Designing a minibinder against a Bradymonadales SRPBCC family protein

A phenylalanine projecting from a helix is the landmark of this site on the target, an SRPBCC family protein from Bradymonadales. Around it lie aliphatic side chains, loops bearing prolines and further phenylalanines, and several charged residues. Everything said here about binding, structures and outcomes alike, was computed rather than measured.

Target sequence: MAKISVTDKVTYPRELVYRTFRDDLDDLDAYLPDIESITTKDREDIDDNTTKVVRVWKAKDEEIPKLARKFIKPEMLQWTDTAVWHKDEWTCDWDMEVGFLSDAITAKGTNRYIDKGDEVEIIIDGTLEVDARQIPGVPGMLAGRVGKAVEDFVVKMITPNLKDVNRGMEKYLAENE

Starting binder sequence: SIEELEKKAKEFAEQEDKMTPEDHEKQVEDLFKDIEDEEYTPTEVIETLLDNGNEELLLLFLFRLIEQASN

Backbone model:
Amino acid sequence: MAKISVTDKVTYPRELVYRTFRDDLDDLDAYLPDIESITTKDREDIDDNTTKVVRVWKAKDEEIPKLARKFIKPEMLQWTDTAVWHKDEWTCDWDMEVGFLSDAITAKGTNRYIDKGDEVEIIIDGTLEVDARQIPGVPGMLAGRVGKAVEDFVVKMITPNLKDVNRGMEKYLAENE
Amino acid sequence: SIEELEKKAKEFAEQEDKMTPEDHEKQVEDLFKDIEDEEYTPTEVIETLLDNGNEELLLLFLFRLIEQASN
């Protein structure tokens, strides 16, 4: 199990940023250099404070080495983000299923949105777990080592991208607010 | 041999940062073709890449295994 930990800042007020991530995230895809699309598949307003949103994210294929693209199916460039937004707490609990290792990779965590006046601090804390026994051809005796190597690699690759979402939010708000 | 596979994987890792995308693709294809021609087992390849710390090559090899199982 690998840890995801990012602290970043967006130069806009907390309520605006929080509501924009919750309600309008699909519109950010044009501002995210590594993302092909973000599409809301389901939304449930559980109560006045709690909203569940299910979104599918599709990565641009330029992020994968050209050779790997020959072996990657379209569903492998996608992940499903199930997010529960808690307005009174200014948090979001999320769970991601990754398409190319959908049975093998579990990522989940919590984002916290901290009011800093004219800007918001965003704290992302999560975990990534890889069950390499679910990967075809991986011998059971090596699954622990494979799982750890994949976890470490994925964390290293995604951490800069988590900040890119916040830069995209800043660009989006500059043009639309 | 396993020693030969290990040597090729290390040489790839040393040059990886200097490659254009086309050079990188070609060398990965050549390495994976050598793996097939020499009939290394998935266990042999995975263990070698783990021992060498070749994380990107390991991921690419896993993609190949997944793709093969899907067809």

In the starting model, helix 4 of the 71-residue binder lay against that phenylalanine, F153, and reached the target loops carrying F71, F100 and I135. Binder helix 3 covered the target from V138 to V146, while helix 2 met the stretch from P65 to K70. Each variant was made from the best design so far, the incumbent, and compared with it. All replacements were in the binder.

1. H24M/E29V/L58M was predicted to be deleterious. In helix 2, residue 24 shifted from target P65 to L67, while valine at 29 gave up the glutamate's contact with target L67 and its salt bridge to K70. Residue 58 in helix 4 only grazed target A149 in either form. The lost charge pair is a plausible cost, though the replacements cannot be separated.

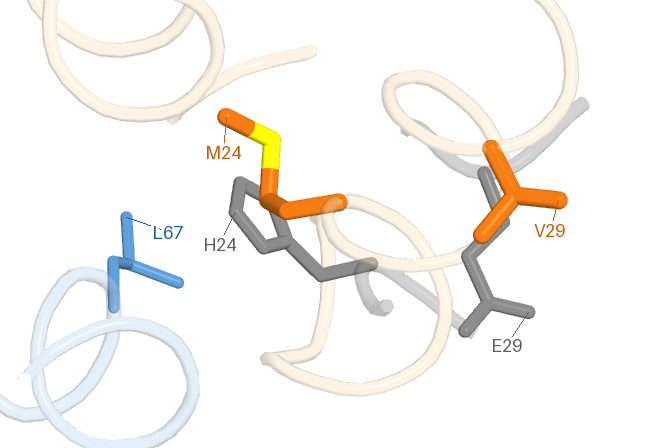
H24M and E29V near target L67, with the old binder laid onto the new pose, old side chains in gray, new ones in orange and target residues in blue. Throughout, dashed lines are the polar contacts of just the one model drawn; only those that persist from model to model count as bonds in the text.

2. A69L, near the end of helix 4, was also predicted to be deleterious. Leucine rested on target P136 just as alanine had, but binder L62 lost target I135, and binder S70 lost its hydrogen bond to target K73. The extra bulk may have shifted the helix without finding a new partner.

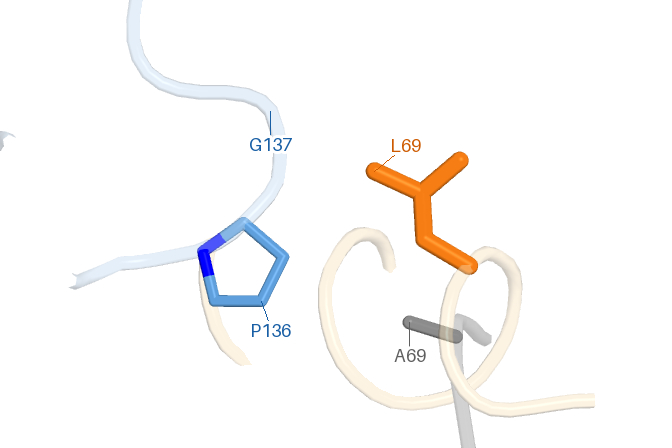
A69L beside target P136 and G137.

3. I66Q was predicted to be beneficial and became the incumbent. The helix 4 isoleucine had touched target L101 and I135; glutamine stayed against L101 and hydrogen-bonded to its backbone. Binder F63 also reached L101, although binder S70 lost its bond to target K73. Loops often leave backbone groups unpaired, which probably explains why an amide suited this otherwise greasy spot.

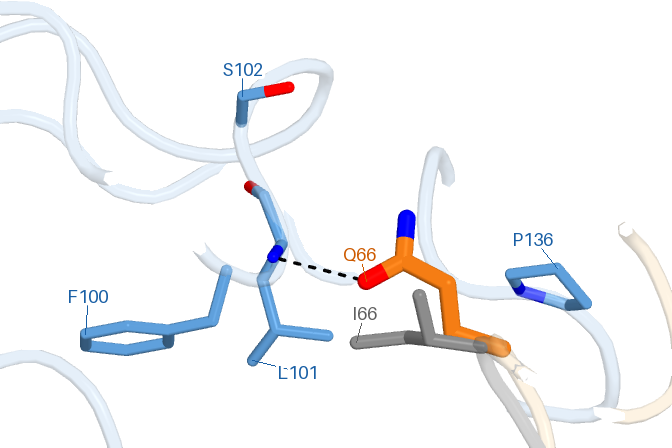
I66Q with target F100, L101, S102 and P136, the old binder laid onto the new pose.

4. The prediction for L59F was neutral, and the incumbent stayed. In helix 4, leucine had contacted target V150 and F153, whereas phenylalanine lay among F100, L101 and F153. An aromatic ring is a reasonable partner for that cluster, but binder F63 lost target L101, so the packing may simply have been redistributed.

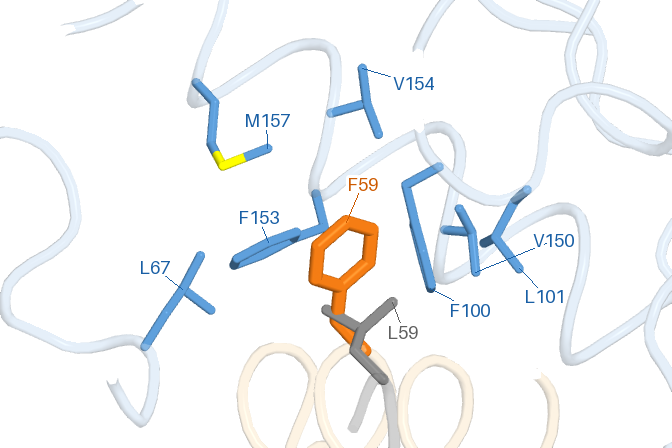
L59F among target F100, L101, V150 and F153.

5. E47A/E56I/L62V was predicted to be deleterious. Alanine at 47 in helix 3 scarcely reached target L142, where glutamate had rested. In helix 4, residue 56 left target K66 without a steady new partner, and valine at 62 kept target I135 but exchanged V146 for L101. Thinner packing is a likely cause, though no single replacement can be blamed.

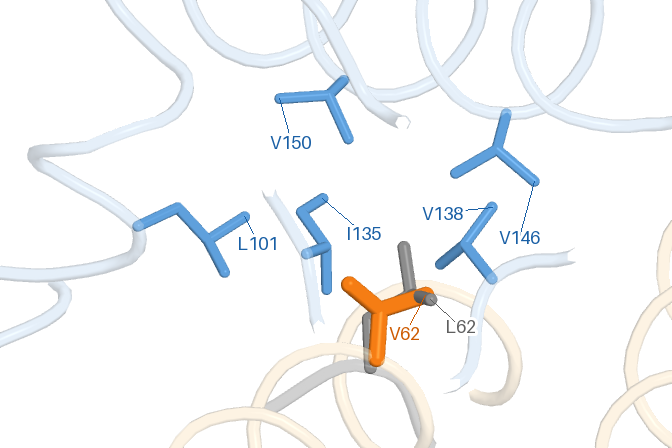
L62V with target L101, I135 and V146.

6. I46M/A69L came out neutral in the prediction and was not kept. Methionine in helix 3 retained target V138 and traded L142 for P139, while residue 69 remained on target P136. Exchanging one hydrophobic contact for another apparently offered little net gain.

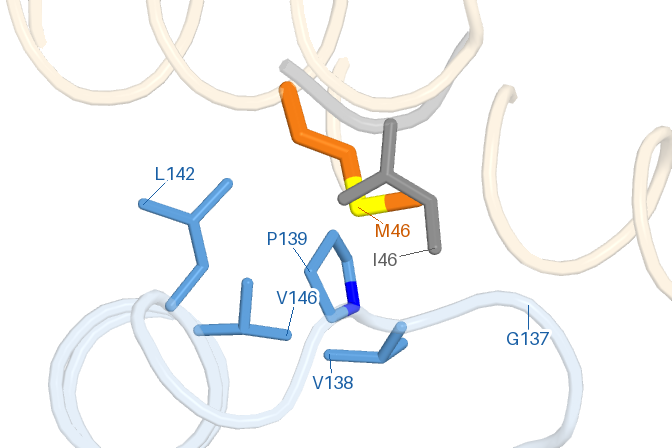
I46M beside target V138, P139 and L142.

7. E25V/E56K/A69L was predicted to be beneficial, and all three replacements were carried forward. In helix 2, E25 had leaned on target K70, whereas valine settled onto the nonpolar patch of P65, L67 and A68. Residue 56 moved from target K66 to F153, whose ring can accommodate a lysine's methylene chain. Residue 69 still touched target P136. Since A69L had not helped earlier, the other replacements are the likelier contributors, but neither was tested alone.

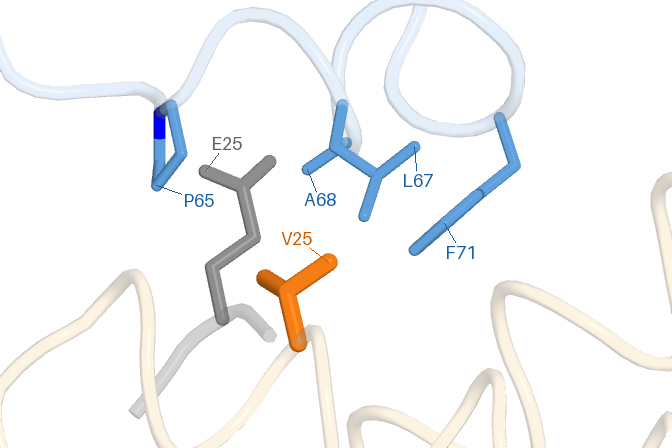
E25V with target P65, L67, A68 and F71, the old binder laid onto the new pose.

8. E22M/K56M/Q66F was predicted to be deleterious. Methionine at 22 in helix 2 added target L67 to its P65 contact, and methionine at 56 stayed on target F153. Phenylalanine at 66 reached target M76 and F100 but left L101 and forfeited the glutamine's hydrogen bond, by then made to the backbone of target S102. Losing that polar anchor may have outweighed the added hydrophobic surface.

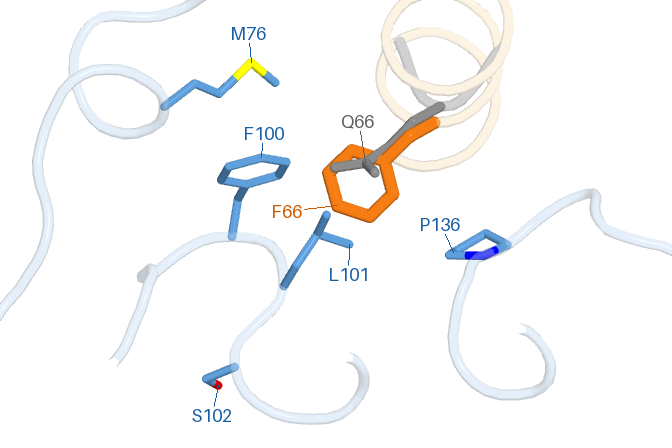
Q66F among target M76, F100, S102 and P136.

9. E29L/R64L/Q66F was predicted to be strongly deleterious. The binder could not be placed reliably, so there were no new contacts to interpret. In the incumbent, E29 had formed a salt bridge with target K70, R64 had lain against target F71, and Q66 had bonded to target S102. Removing these polar side chains together perhaps took away interactions that set the binder's orientation.

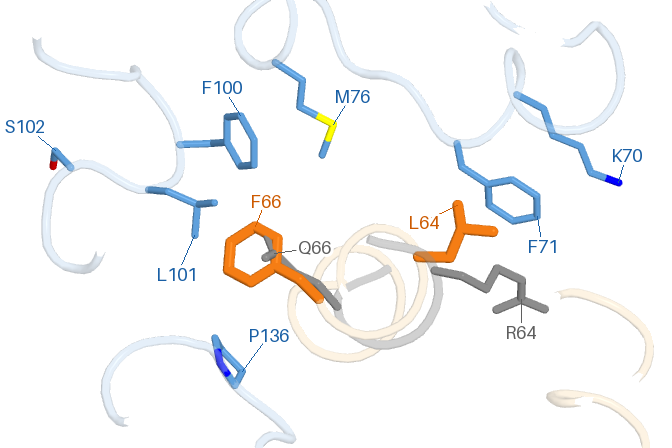
Q66F and R64L with target K70, F71, F100 and S102.

10. I46H alone was predicted to be strongly deleterious, and it too left the binding pose uncertain. The helix 3 isoleucine had rested against target L142. Given that methionine had been tolerated in variant 6, this surface seems to accept aliphatic or flexible nonpolar side chains more readily than a rigid, polar ring.

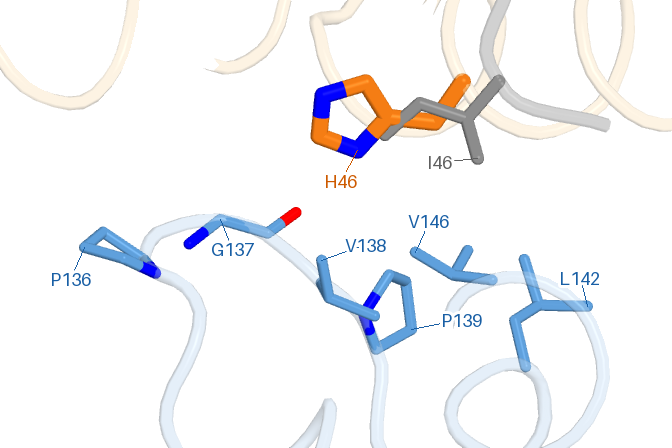
I46H near target V138, P139, L142 and V146.

11. For R64Q, the predicted effect was deleterious. Glutamine removed a positive charge close to target K70 and still touched F71, which looks harmless locally. Elsewhere on helix 4, however, binder F63 and E67 lost target F71, and binder E55 lost target F153. The long arginine may have supported neighboring packing that was worth more than relief of the repulsion.

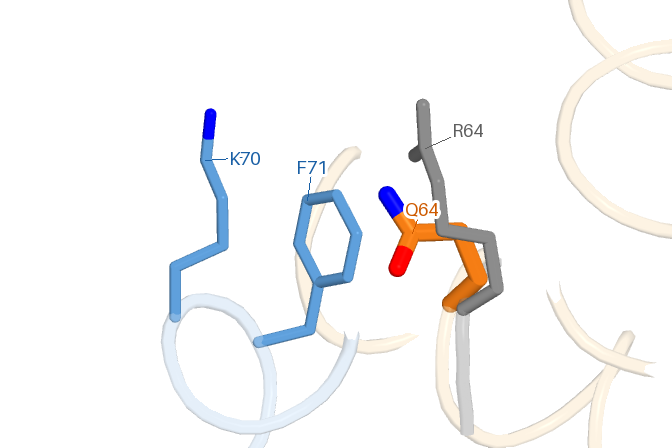
R64Q beside target K70 and F71.

12. E22Q/E29K/F63Y was predicted to be strongly deleterious. Residue 22 stayed on target P65, but the charge reversal at 29 broke the salt bridge to target K70 and moved the side chain from L67 to F71. Tyrosine at 63 kept target M76 and F100 while leaving F71 and L101 for K73, and binder Q66 lost its backbone hydrogen bond. Either the reversed charge or a hydroxyl in a nonpolar pocket could have been responsible.

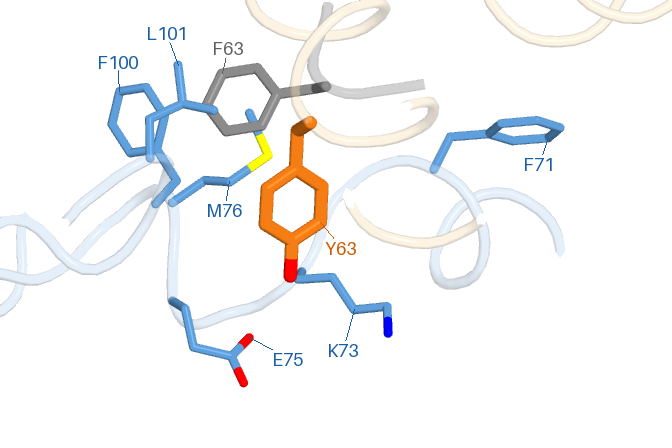
F63Y among target F71, K73, M76, F100 and L101.

13. A strongly deleterious effect was also predicted for L62F. The helix 4 leucine had touched target I135, and phenylalanine added V138 and V146. Over in helix 2, however, binder E22 and V25 lost target P65, and binder E29 lost target L67. The ring probably acted as a wedge, gaining local contact while loosening another part of the interface.

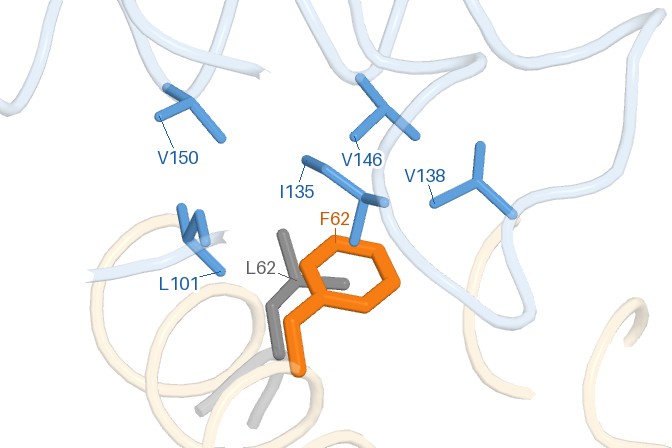
L62F with target I135, V138 and V146.

14. F63L was predicted to be beneficial and joined the incumbent. Leucine kept target F71, F100 and L101 and exchanged M76 for I72, while binder L59, a helical turn away, gained target F100. The smaller side chain remained fully hydrophobic and may have let helix 4 seat more comfortably between the loops.

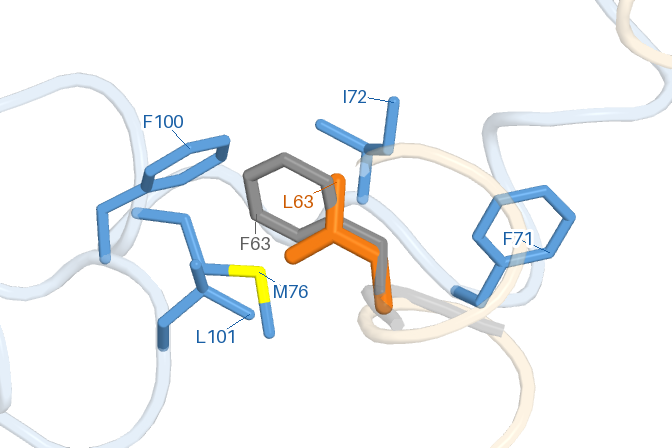
F63L among target F71, I72, M76, F100 and L101.

15. P21M was predicted to be neutral and was set aside. Both proline and methionine at this helix 2 position touched target P65. Binder E29 regained its salt bridge to target K70, but binder R64 also drew near that lysine and binder V25 lost target P65, changes that may have cancelled out.

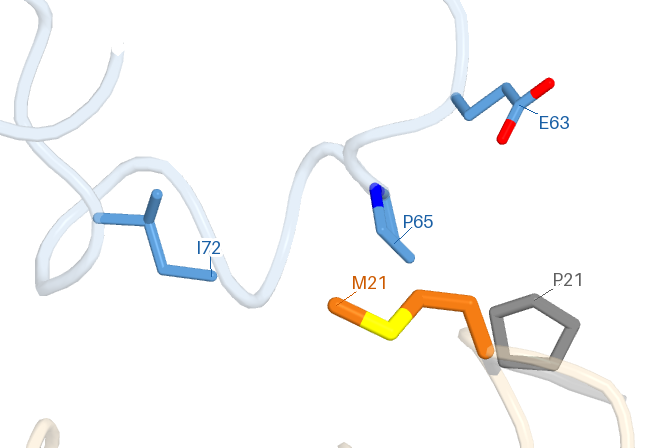
P21M near target E63, P65 and I72.

16. L59M/L60D/L63A was predicted to be strongly deleterious, with no dependable pose. Binder L59 had contacted target F100, L101 and F153, binder L63 had sat among target F71, I72, F100 and L101, and binder L60 had just brushed F71 and I72. Truncating residue 63 while placing a carboxylate nearby probably dismantled the hydrophobic center, although the individual costs are unknown.

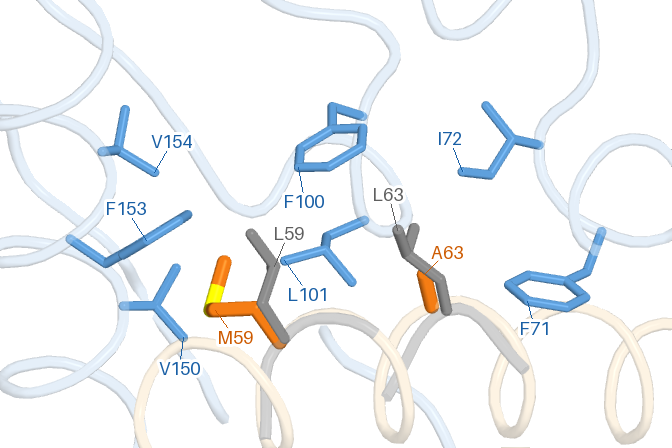
L59M and L63A with target F71, I72, F100, L101 and F153, the variant laid onto the earlier design's pose.

17. P21M/L59F was predicted to be beneficial, and both replacements were kept. Residue 21 still touched target P65, and residue 59 still touched target F100, L101 and F153, so the contacts do not explain the gain. Each replacement had been neutral alone, but L59F had then been paired with binder F63. The smaller L63 may have left room for the ring, or the two new residues may have acted together.

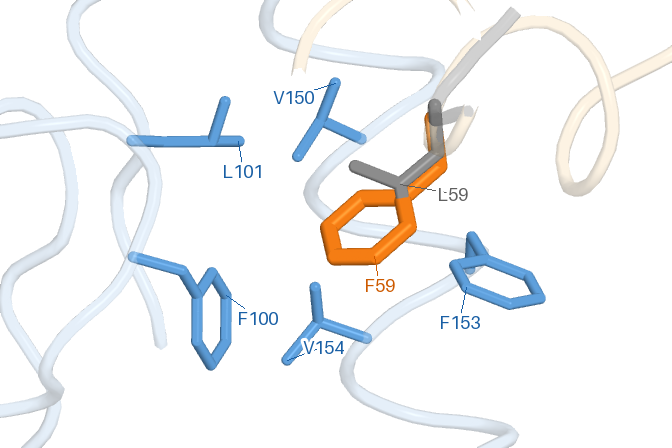
L59F with target F100, L101, V150, F153 and V154.

Variant 17 was the best design overall and was predicted to be far better than the start, with a confidently modelled interface. It carried P21M/E25V/E56K/L59F/F63L/I66Q/A69L.

Final binder sequence: SIEELEKKAKEFAEQEDKMTMEDHVKQVEDLFKDIEDEEYTPTEVIETLLDNGNEKLLFLFLLRLQEQLSN

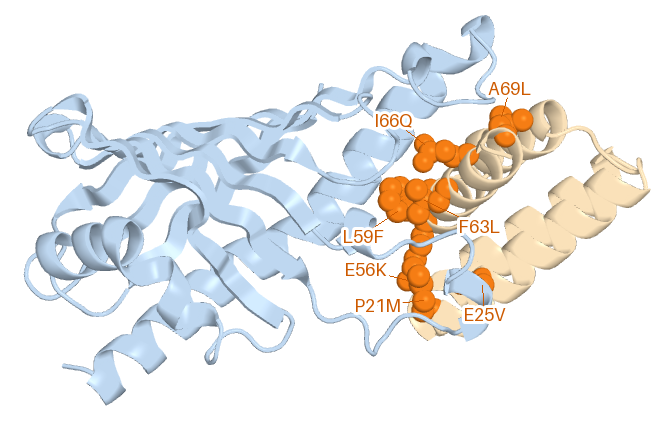
The whole final complex, with the target in pale blue, the binder in pale orange and side chains that differ from the start as orange spheres.

The predictions favored a binder whose helix 4 carried the interface with hydrophobic side chains of well-matched size. That meant phenylalanine at 59 against target F100, L101 and F153, paired with leucine at 63 against target F71 and L101. Leucine at 62 suited target I135. Around this center, the models favored glutamine at 66, hydrogen-bonded to the target loop at L101 and S102, and arginine at 64 alongside target F71.

On helix 3, the favored design kept a nonpolar residue at 46 against target L142, together with an untested salt bridge from binder D51 to target R145. On helix 2, it had valine at 25 on target L67 and A68, and glutamate at 29 opposite target K70. Support for those two residues, as for lysine at 56 on target F153, came only from combined replacements.

The predictions argued directly against an aromatic ring at binder position 62, histidine at 46 and glutamine at 64. With less certainty about the individual culprit, they also disfavored losing the acid at 29, replacing the amide at 66 with phenylalanine, and making the patch around 60 and 63 polar or very small. Extra hydrophobic contact alone was no guarantee of better predicted binding.